Substitutions in a minibinder against a Saprospirales lipocalin-like protein

A strand tyrosine, with aspartate and phenylalanine side chains for company, gave this site its mixed polar and aromatic character. It belonged to the target, a lipocalin-like domain-containing protein from Saprospirales, which was paired with a 72-residue helical minibinder. All structures and binding outcomes described here were computed, and none was measured.

Target sequence: MKNLFFTLLALIAFTTVFSCKKDKNEPNSYEFSYDGNKYKLTSGFLTEYGTNGNGSYDWDVYLTSDGIAKEGFRDLTGKGDFIFLDLNSSSSTGLTTGTYTWSTFRDASTITTGFIGLDYDVDNPNGVPLIPATDGTVTIDINGTETTITFSLIMDSGKTVSGEWKGMLQTL

Starting binder sequence: SRRERRRRAGAAYRERIERGEDPYAALDAYAEALGYTPEQRRRIVDALREQPDFPKRSPLTLQFMFAQALLR

Modelled complex:
């Protein structure tokens, strides 16, 4: 390595980096916190459900740990931790940048449901309970193909889930 | 396998909805295929009456909603 001597060749060449940064503007992992514990998030998935009939559009987001993977059409498999966010955007083509607030109505810029699953086995759903949210907010920042999702939810337990994930959402 | 049975159950549910069958009957059949007892299925169906858009949800999302319904 090099980092910085690039050019031309030029480029990368080099160095040290820079700056370039290896660690750079990417944290070692993304995660959510719940009840004094932290849970890593490595993948994000997005499902389209179409118009709500009022100018808003229905999108589900799944942010998952290792161990949970995409399986065929609109499905996941495996075992791990995850957060699920039911979001409504103003766009028929995806999420939009902005803050999504809790609501029982599917207006643009709302979150209408959320859950976390801890050590959840997708293929054995009877075994482990989910923990539902009752309030909260989600902030979405879209920069090209990269989406940053920051969330703070009040769970039915009375405890808070907070966290962040960044990456390319995979269509589910 | 358990994985294969789960996926078949979800596919069958989606087919019933696409054919225009009664969504509550389809929901009950899906919960039965996932192994829920009659009492659990009644609680699931009752809970999902409060979420009338459930028929458009994927089988995966409904699986999560079933688990949630039984917590209450």
């Amino acid at each position: 390595m090099k980092n910085l001597f690039f050019t031309l060749l030029a480029l990368i060449a080099f160095t040290t980096v820079f700056s370039c940064k290896k660690d750079k503007n990417e944290p070692n992992s993304y995660e959510f916190s719940y009840d004094g514990n932290k849970y890593k998030l490595t993948s994000g998935f997005l499902t389209e459900y179409g118009t709500n009939g009022n100018g808003s559009y229905d999108w589900d987001v799944y942010l998952t740990s290792d161990g949970i993977a995409k399986e065929g059409f609109r499905d996941l498999t495996g075992k791990g931790d995850f957060i699920f966010l039911d979001l409504n955007s103003s766009s028929s083509t995806g999420l939009t940048t902005g803050t999504y607030t809790w609501s029982t109505f599917r207006d643009a810029s709302t979150i209408t449901t959320g859950f976390i699953g801890l050590d959840y086995d997708v293929d054995n759903p009877n075994g482990v309970p989910l923990i539902p949210a009752t309030d909260g907010t989600v902030t979405i920042d879209i920069n090209g193909t990269e989406t940053t999702i920051t969330f703070s939810l009040i769970m039915d337990s009375g405890k808070t889930v907070s966290g962040e994930w960044k990456g390319m959402l995979q269509t589910l | 396998s358990r994985r294969e049975r789960r996926r078949r159950a979800g596919a069958a549910y989606r087919e019933r909805i696409e054919r225009g069958e009664d969504p509550y009957a389809a929901l009950d059949a899906y919960a039965e295929a996932l192994g829920y007892t009659p009492e659990q299925r009644r609680r699931i169906v009752d809970a999902l009456r409060e979420q009338p858009d459930f028929p458009k949800r994927s089988p995966l999302t409904l699986q999560f909603m079933f688990a949630q319904a039984l917590l209450r």

That tyrosine, target Tyr62, met Leu60, Thr61 and Phe64 on the binder's fourth helix. Arginines on the binder's first helix reached toward target loops carrying Glu71, Asp75 and Asp123. Each candidate was compared with the parent sequence, meaning the best design up to that point.

With T61F, predicted binding to the target got better. Binder Thr61 had hydrogen-bonded to Tyr49, Asp60 and Tyr62 on the target's strands, whereas the phenylalanine rested against target Phe84. Interface hydrogen bonds often yield little because they replace bonds to water, and these appeared dispensable, although the contacts alone did not establish the cause of the gain. The substitution was carried forward.

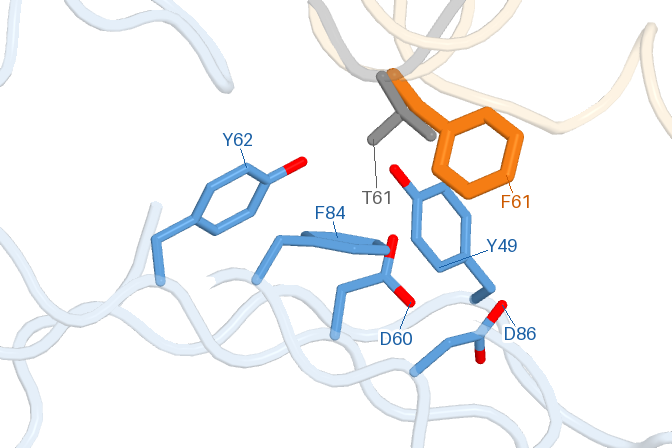
T61F is shown with the old side chain in gray, the new one in orange, and target residues including Tyr49, Asp60, Tyr62 and Phe84 in blue. In every panel, a dashed line is a polar contact in that particular model; the text follows the consensus of the predictions, so the two can differ.

Computed against the new parent sequence, F61L came out about even for binding. Leucine kept the contact with target Phe84 and also reached Tyr49 and Phe115, while binder Gln63 lost its hydrogen bond to target Tyr120. An aromatic ring therefore seemed unnecessary at this position. Phe61 stayed.

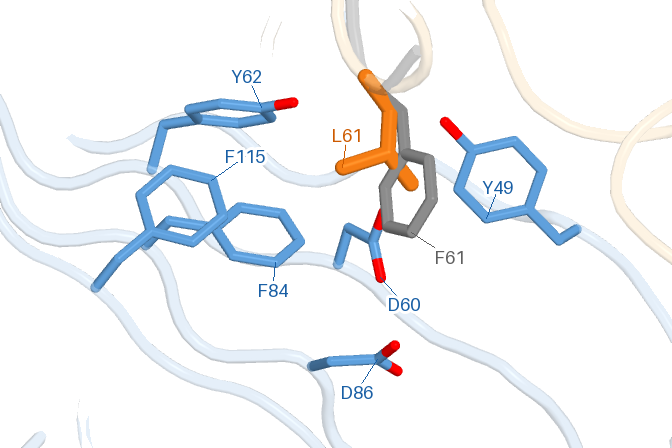
F61L is shown among target Tyr49, Tyr62, Phe84 and Phe115.

R3K, in the binder's first helix, left modelled binding much as it was. Lysine preserved the salt bridge to target Glu71 and the contact with Asp123 but gave up the hydrogen bond to Thr77. Nearby, binder Arg7 gained a salt bridge to target Asp75 and a hydrogen bond to the Glu71 backbone. One positive side chain could apparently stand in for another, and Arg3 was retained.

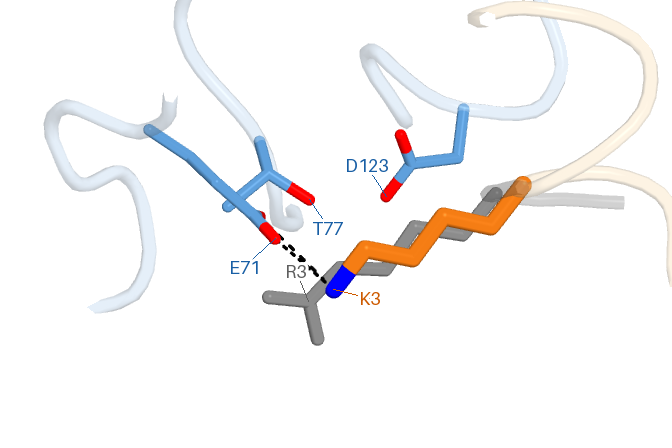
R3K is shown beside target Glu71, Thr77 and Asp123.

R6M was expected to leave binding about the same. On the first helix, Arg6 had formed salt bridges with target Asp75 and Asp123 and hydrogen bonds to the backbone of Leu76 and Val122. Methionine instead lay against target Asn124 and Pro125, and the binder shifted. Among the rearrangements, binder Arg2 hydrogen-bonded to target Asn124 and binder Arg3 paired with target Asp121, which may have offset the losses. The substitution was not kept.

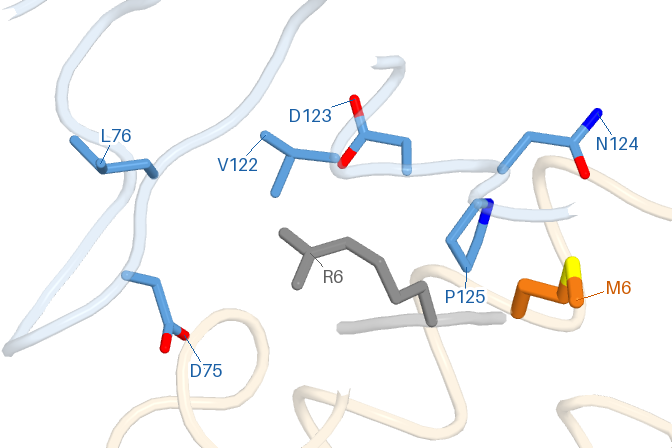
R6M is shown with target Asp75, Leu76 and the loop from Val122 to Pro125.

When it came to R3L, predicted binding got worse. Leucine touched target Glu71 and Asp123 but could form neither the salt bridge to Glu71 nor the hydrogen bond to Thr77. A hydrocarbon side chain was probably poor compensation for a positive charge between acidic residues, and the parent sequence stood.

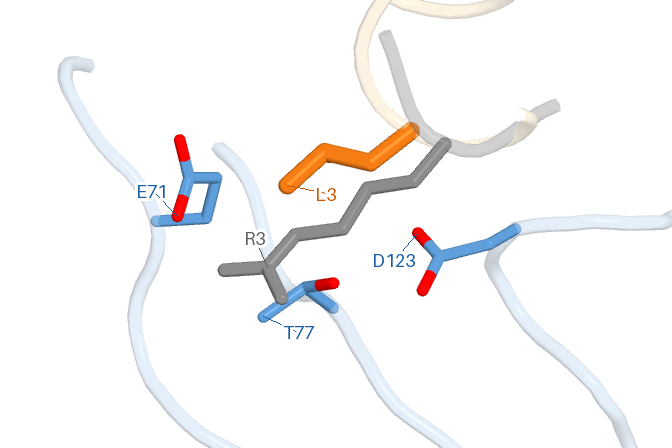
R3L is shown beside target Glu71, Thr77 and Asp123.

Set against the parent sequence, D53W gave a negative computed outcome for binding. Asp53, in the binder loop before the fourth helix, had sat near the like charge of target Asp58 while forming a salt bridge with Arg106. Tryptophan removed both interactions and only grazed Arg106. The large ring seemingly found too little surface to bury itself against, and the candidate was dropped.

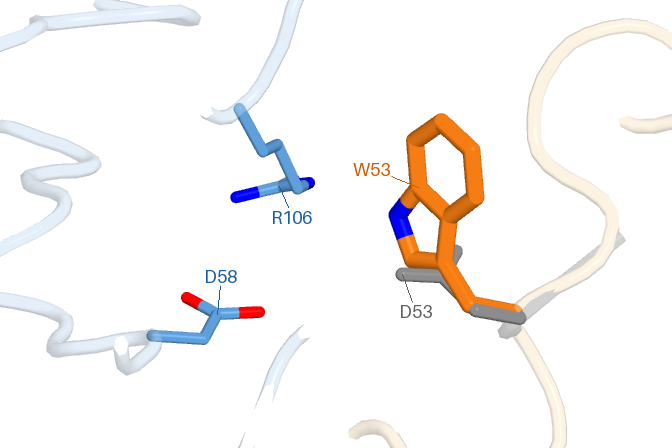
D53W is shown with target Asp58 and Arg106.

L60Y, in the binder's fourth helix, greatly weakened predicted binding. Leu60 had nestled against target Tyr62, Asp75 and Leu76, where a strand met a loop. The candidate could not be placed reliably on the target, so the tyrosine's contacts were unknown. One plausible reading was that this space suited leucine's shape and accommodated a long, rigid ring poorly. Leu60 stayed.

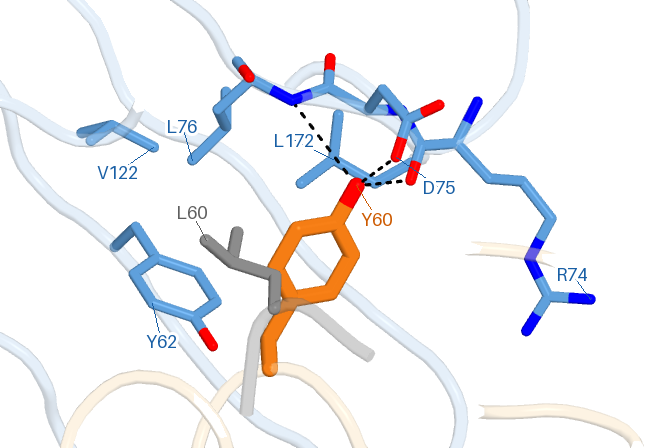
L60Y is shown with target residues including Tyr62, Asp75 and Leu76.

R6Y was expected to make little difference to binding. The arginine's salt bridges and backbone hydrogen bonds gave way to tyrosine packing along target Asp123, Asn124 and Pro125. The binder again shifted, with its Arg3 pairing with target Asp121 and its Arg7 with Asp123. Neighbouring arginines thus seemed able to cover for the missing one, so even a richly connected residue could be replaceable. The parent sequence was unchanged.

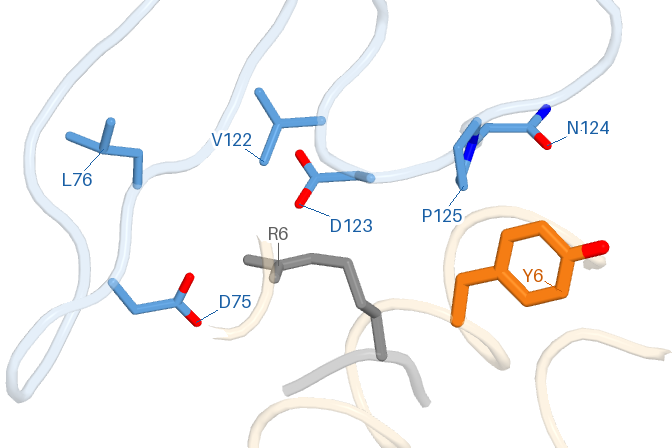
R6Y is shown with target Asp75, Asp123, Asn124 and Pro125.

As for F61S, predicted binding stayed roughly where it was. Serine lost the packing against target Phe84 and only brushed Tyr49, Asp60 and Tyr62, while binder Arg3, Ser58 and Gln63 gave up hydrogen bonding to the target. The contacts did not explain this tolerance, which argued against crediting the earlier gain to the ring alone. Perhaps removing threonine mattered more, since it alone of the residues tried here branched at the beta carbon, a feature helices tend to disfavor. Phe61 remained.

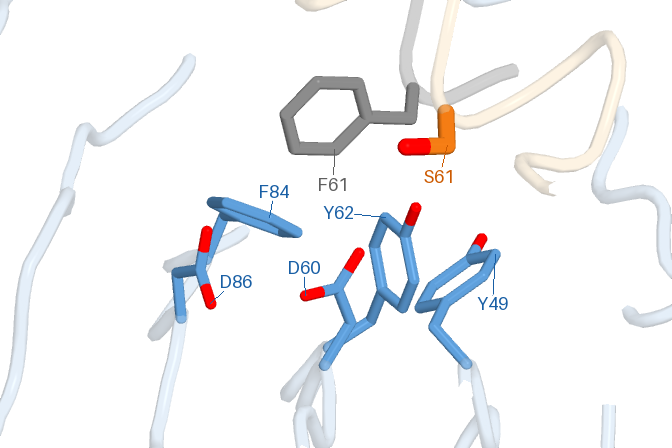
F61S is shown among target Tyr49, Asp60, Tyr62 and Phe84.

Computed against the parent sequence, L60D was strongly negative for binding. No trustworthy arrangement of the complex emerged. In the leucine's place, aspartate would have withdrawn nonpolar surface from target Tyr62 and Leu76 and brought a negative charge close to Asp75, a likely double penalty. The candidate was set aside.

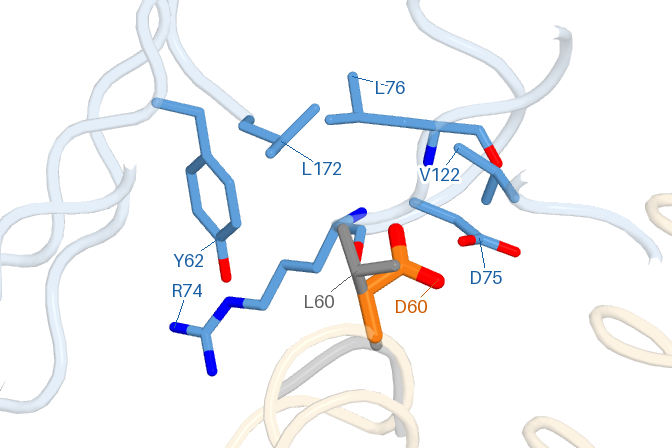
L60D is laid onto the parent sequence's pose, near target Tyr62, Asp75 and Leu76.

L60F in the binder sharply weakened modelled binding. Phenylalanine still touched target Tyr62 and Leu76 but exchanged Asp75 for Val122. Elsewhere, binder Leu34 lost its contacts with target Pro125 and Asn126, and binder Gln63 lost its hydrogen bond to Tyr120. The bulkier ring may have disturbed the fit along that target loop, suggesting that shape mattered here as well as hydrophobicity. Leu60 was again retained.

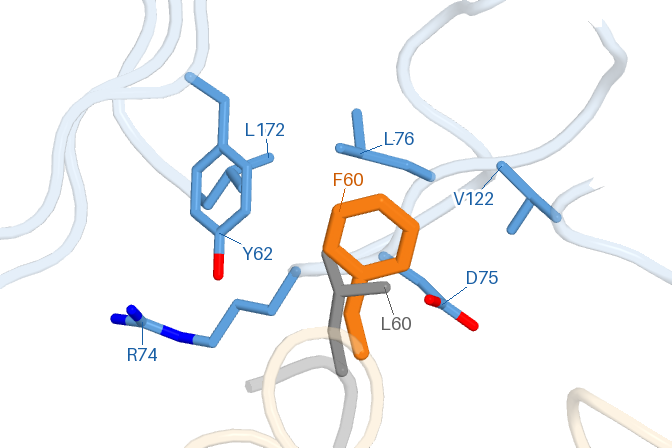
L60F is shown with target Tyr62, Asp75, Leu76 and Val122.

R3Y was expected to weaken binding. Tyrosine lay against target Glu71, Thr77 and Asp123, and a hydrogen bond to Glu71 replaced the salt bridge. Binder Arg2 also lost touch with target Asp123. A neutral hydrogen-bond donor apparently could not do the work of a charge at this spot, and the substitution was discarded.

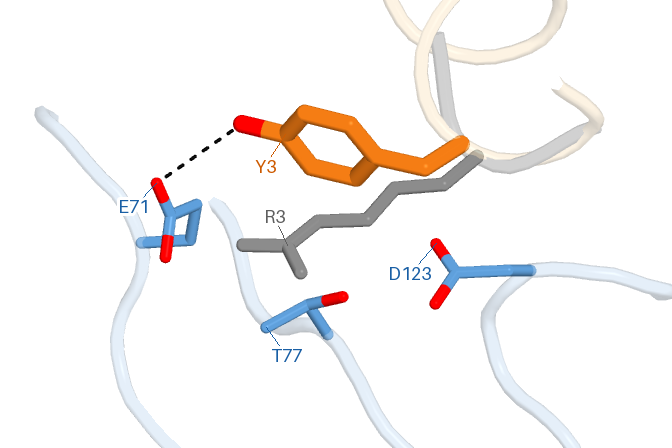
R3Y is shown beside target Glu71, Thr77 and Asp123.

With M65K, predicted binding got better. On the fourth helix, lysine leaned on target Phe115 as methionine had, and binder Phe64 gained a contact with target Phe84. Lysine's methylene chain can pack against a ring while its charged tip stays in water. No new salt bridge appeared, so the gain may have come from a subtle reseating of the helix. T61F/M65K became the parent sequence.

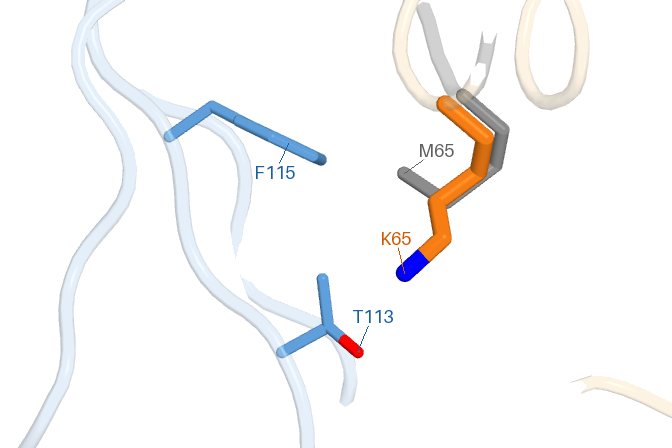
M65K is shown with target Thr113 and Phe115.

Compared with that parent sequence, R3M had a negative computed effect on binding. Methionine kept only the contact with target Asp123, losing the Glu71 salt bridge and the Thr77 hydrogen bond. Binder Leu34 and Gln68 also drew away from target Pro125 and Pro132, respectively. Like leucine and tyrosine, methionine lacked the charge that lysine had preserved, the simplest explanation for the pattern. Arg3 stayed.

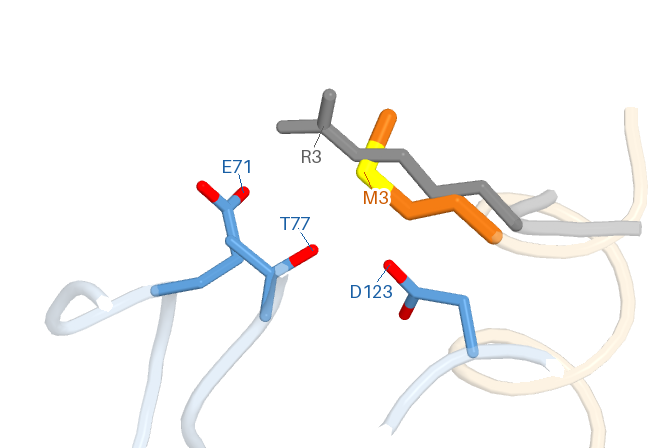
R3M is shown beside target Glu71, Thr77 and Asp123.

Q68L, farther along the binder's fourth helix, strengthened predicted binding. Glutamine had rested on target Phe115 and Pro132, and leucine kept those contacts while adding Leu130. Replacing a polar amide with hydrocarbon probably suited this nonpolar patch. Elsewhere, binder Lys56 gained contact with target Tyr49, while binder Asp53, Phe64 and Lys65 lost their respective contacts with target Arg106, Phe84 and Phe115. The substitution was carried forward.

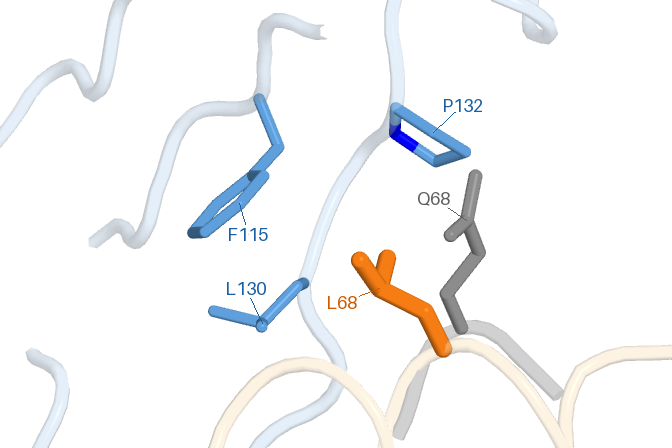
Q68L is shown with target Phe115, Leu130 and Pro132.

The best design overall was T61F/M65K/Q68L. It was predicted to bind far better than the starting design, and its interface was modelled with confidence.

Final binder sequence: SRRERRRRAGAAYRERIERGEDPYAALDAYAEALGYTPEQRRRIVDALREQPDFPKRSPLFLQFKFALALLR

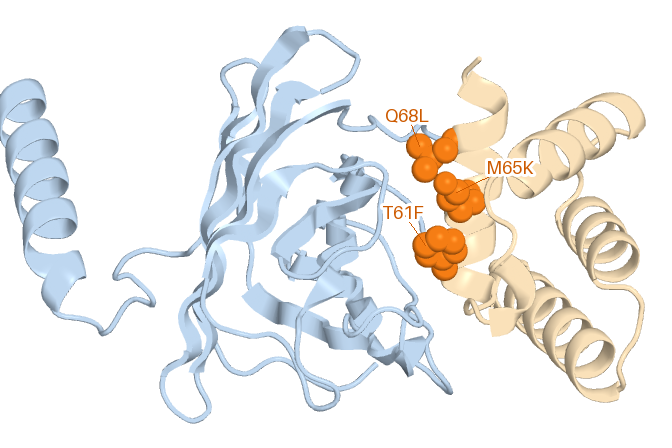
The whole final complex is shown with the target in pale blue, the binder in pale orange, and the side chains of T61F/M65K/Q68L as orange spheres.

The predictions favored a binder that laid a nonpolar helical face across the target's aromatic strands and adjoining loops. Binder position 60 was the most demanding of those tested, calling for leucine against target Tyr62 and Leu76. Position 68 preferred leucine to glutamine beside target Phe115, Leu130 and Pro132. Position 61 accepted phenylalanine, leucine or serine about equally, and position 65 preferred lysine to methionine for reasons the final contacts left unclear. Binder Phe64, among the target's aromatic rings, and Arg57, paired with target Asp58 and Asp60, also carried the modelled interface but were never varied.

At the target's acidic loops, the predictions favored arginine or lysine at binder position 3, facing Glu71, while position 6 tolerated methionine or tyrosine with a shift in pose. The choices to avoid were an uncharged residue at position 3, tryptophan at 53, threonine at 61 and, above all, an aromatic or acidic side chain at 60.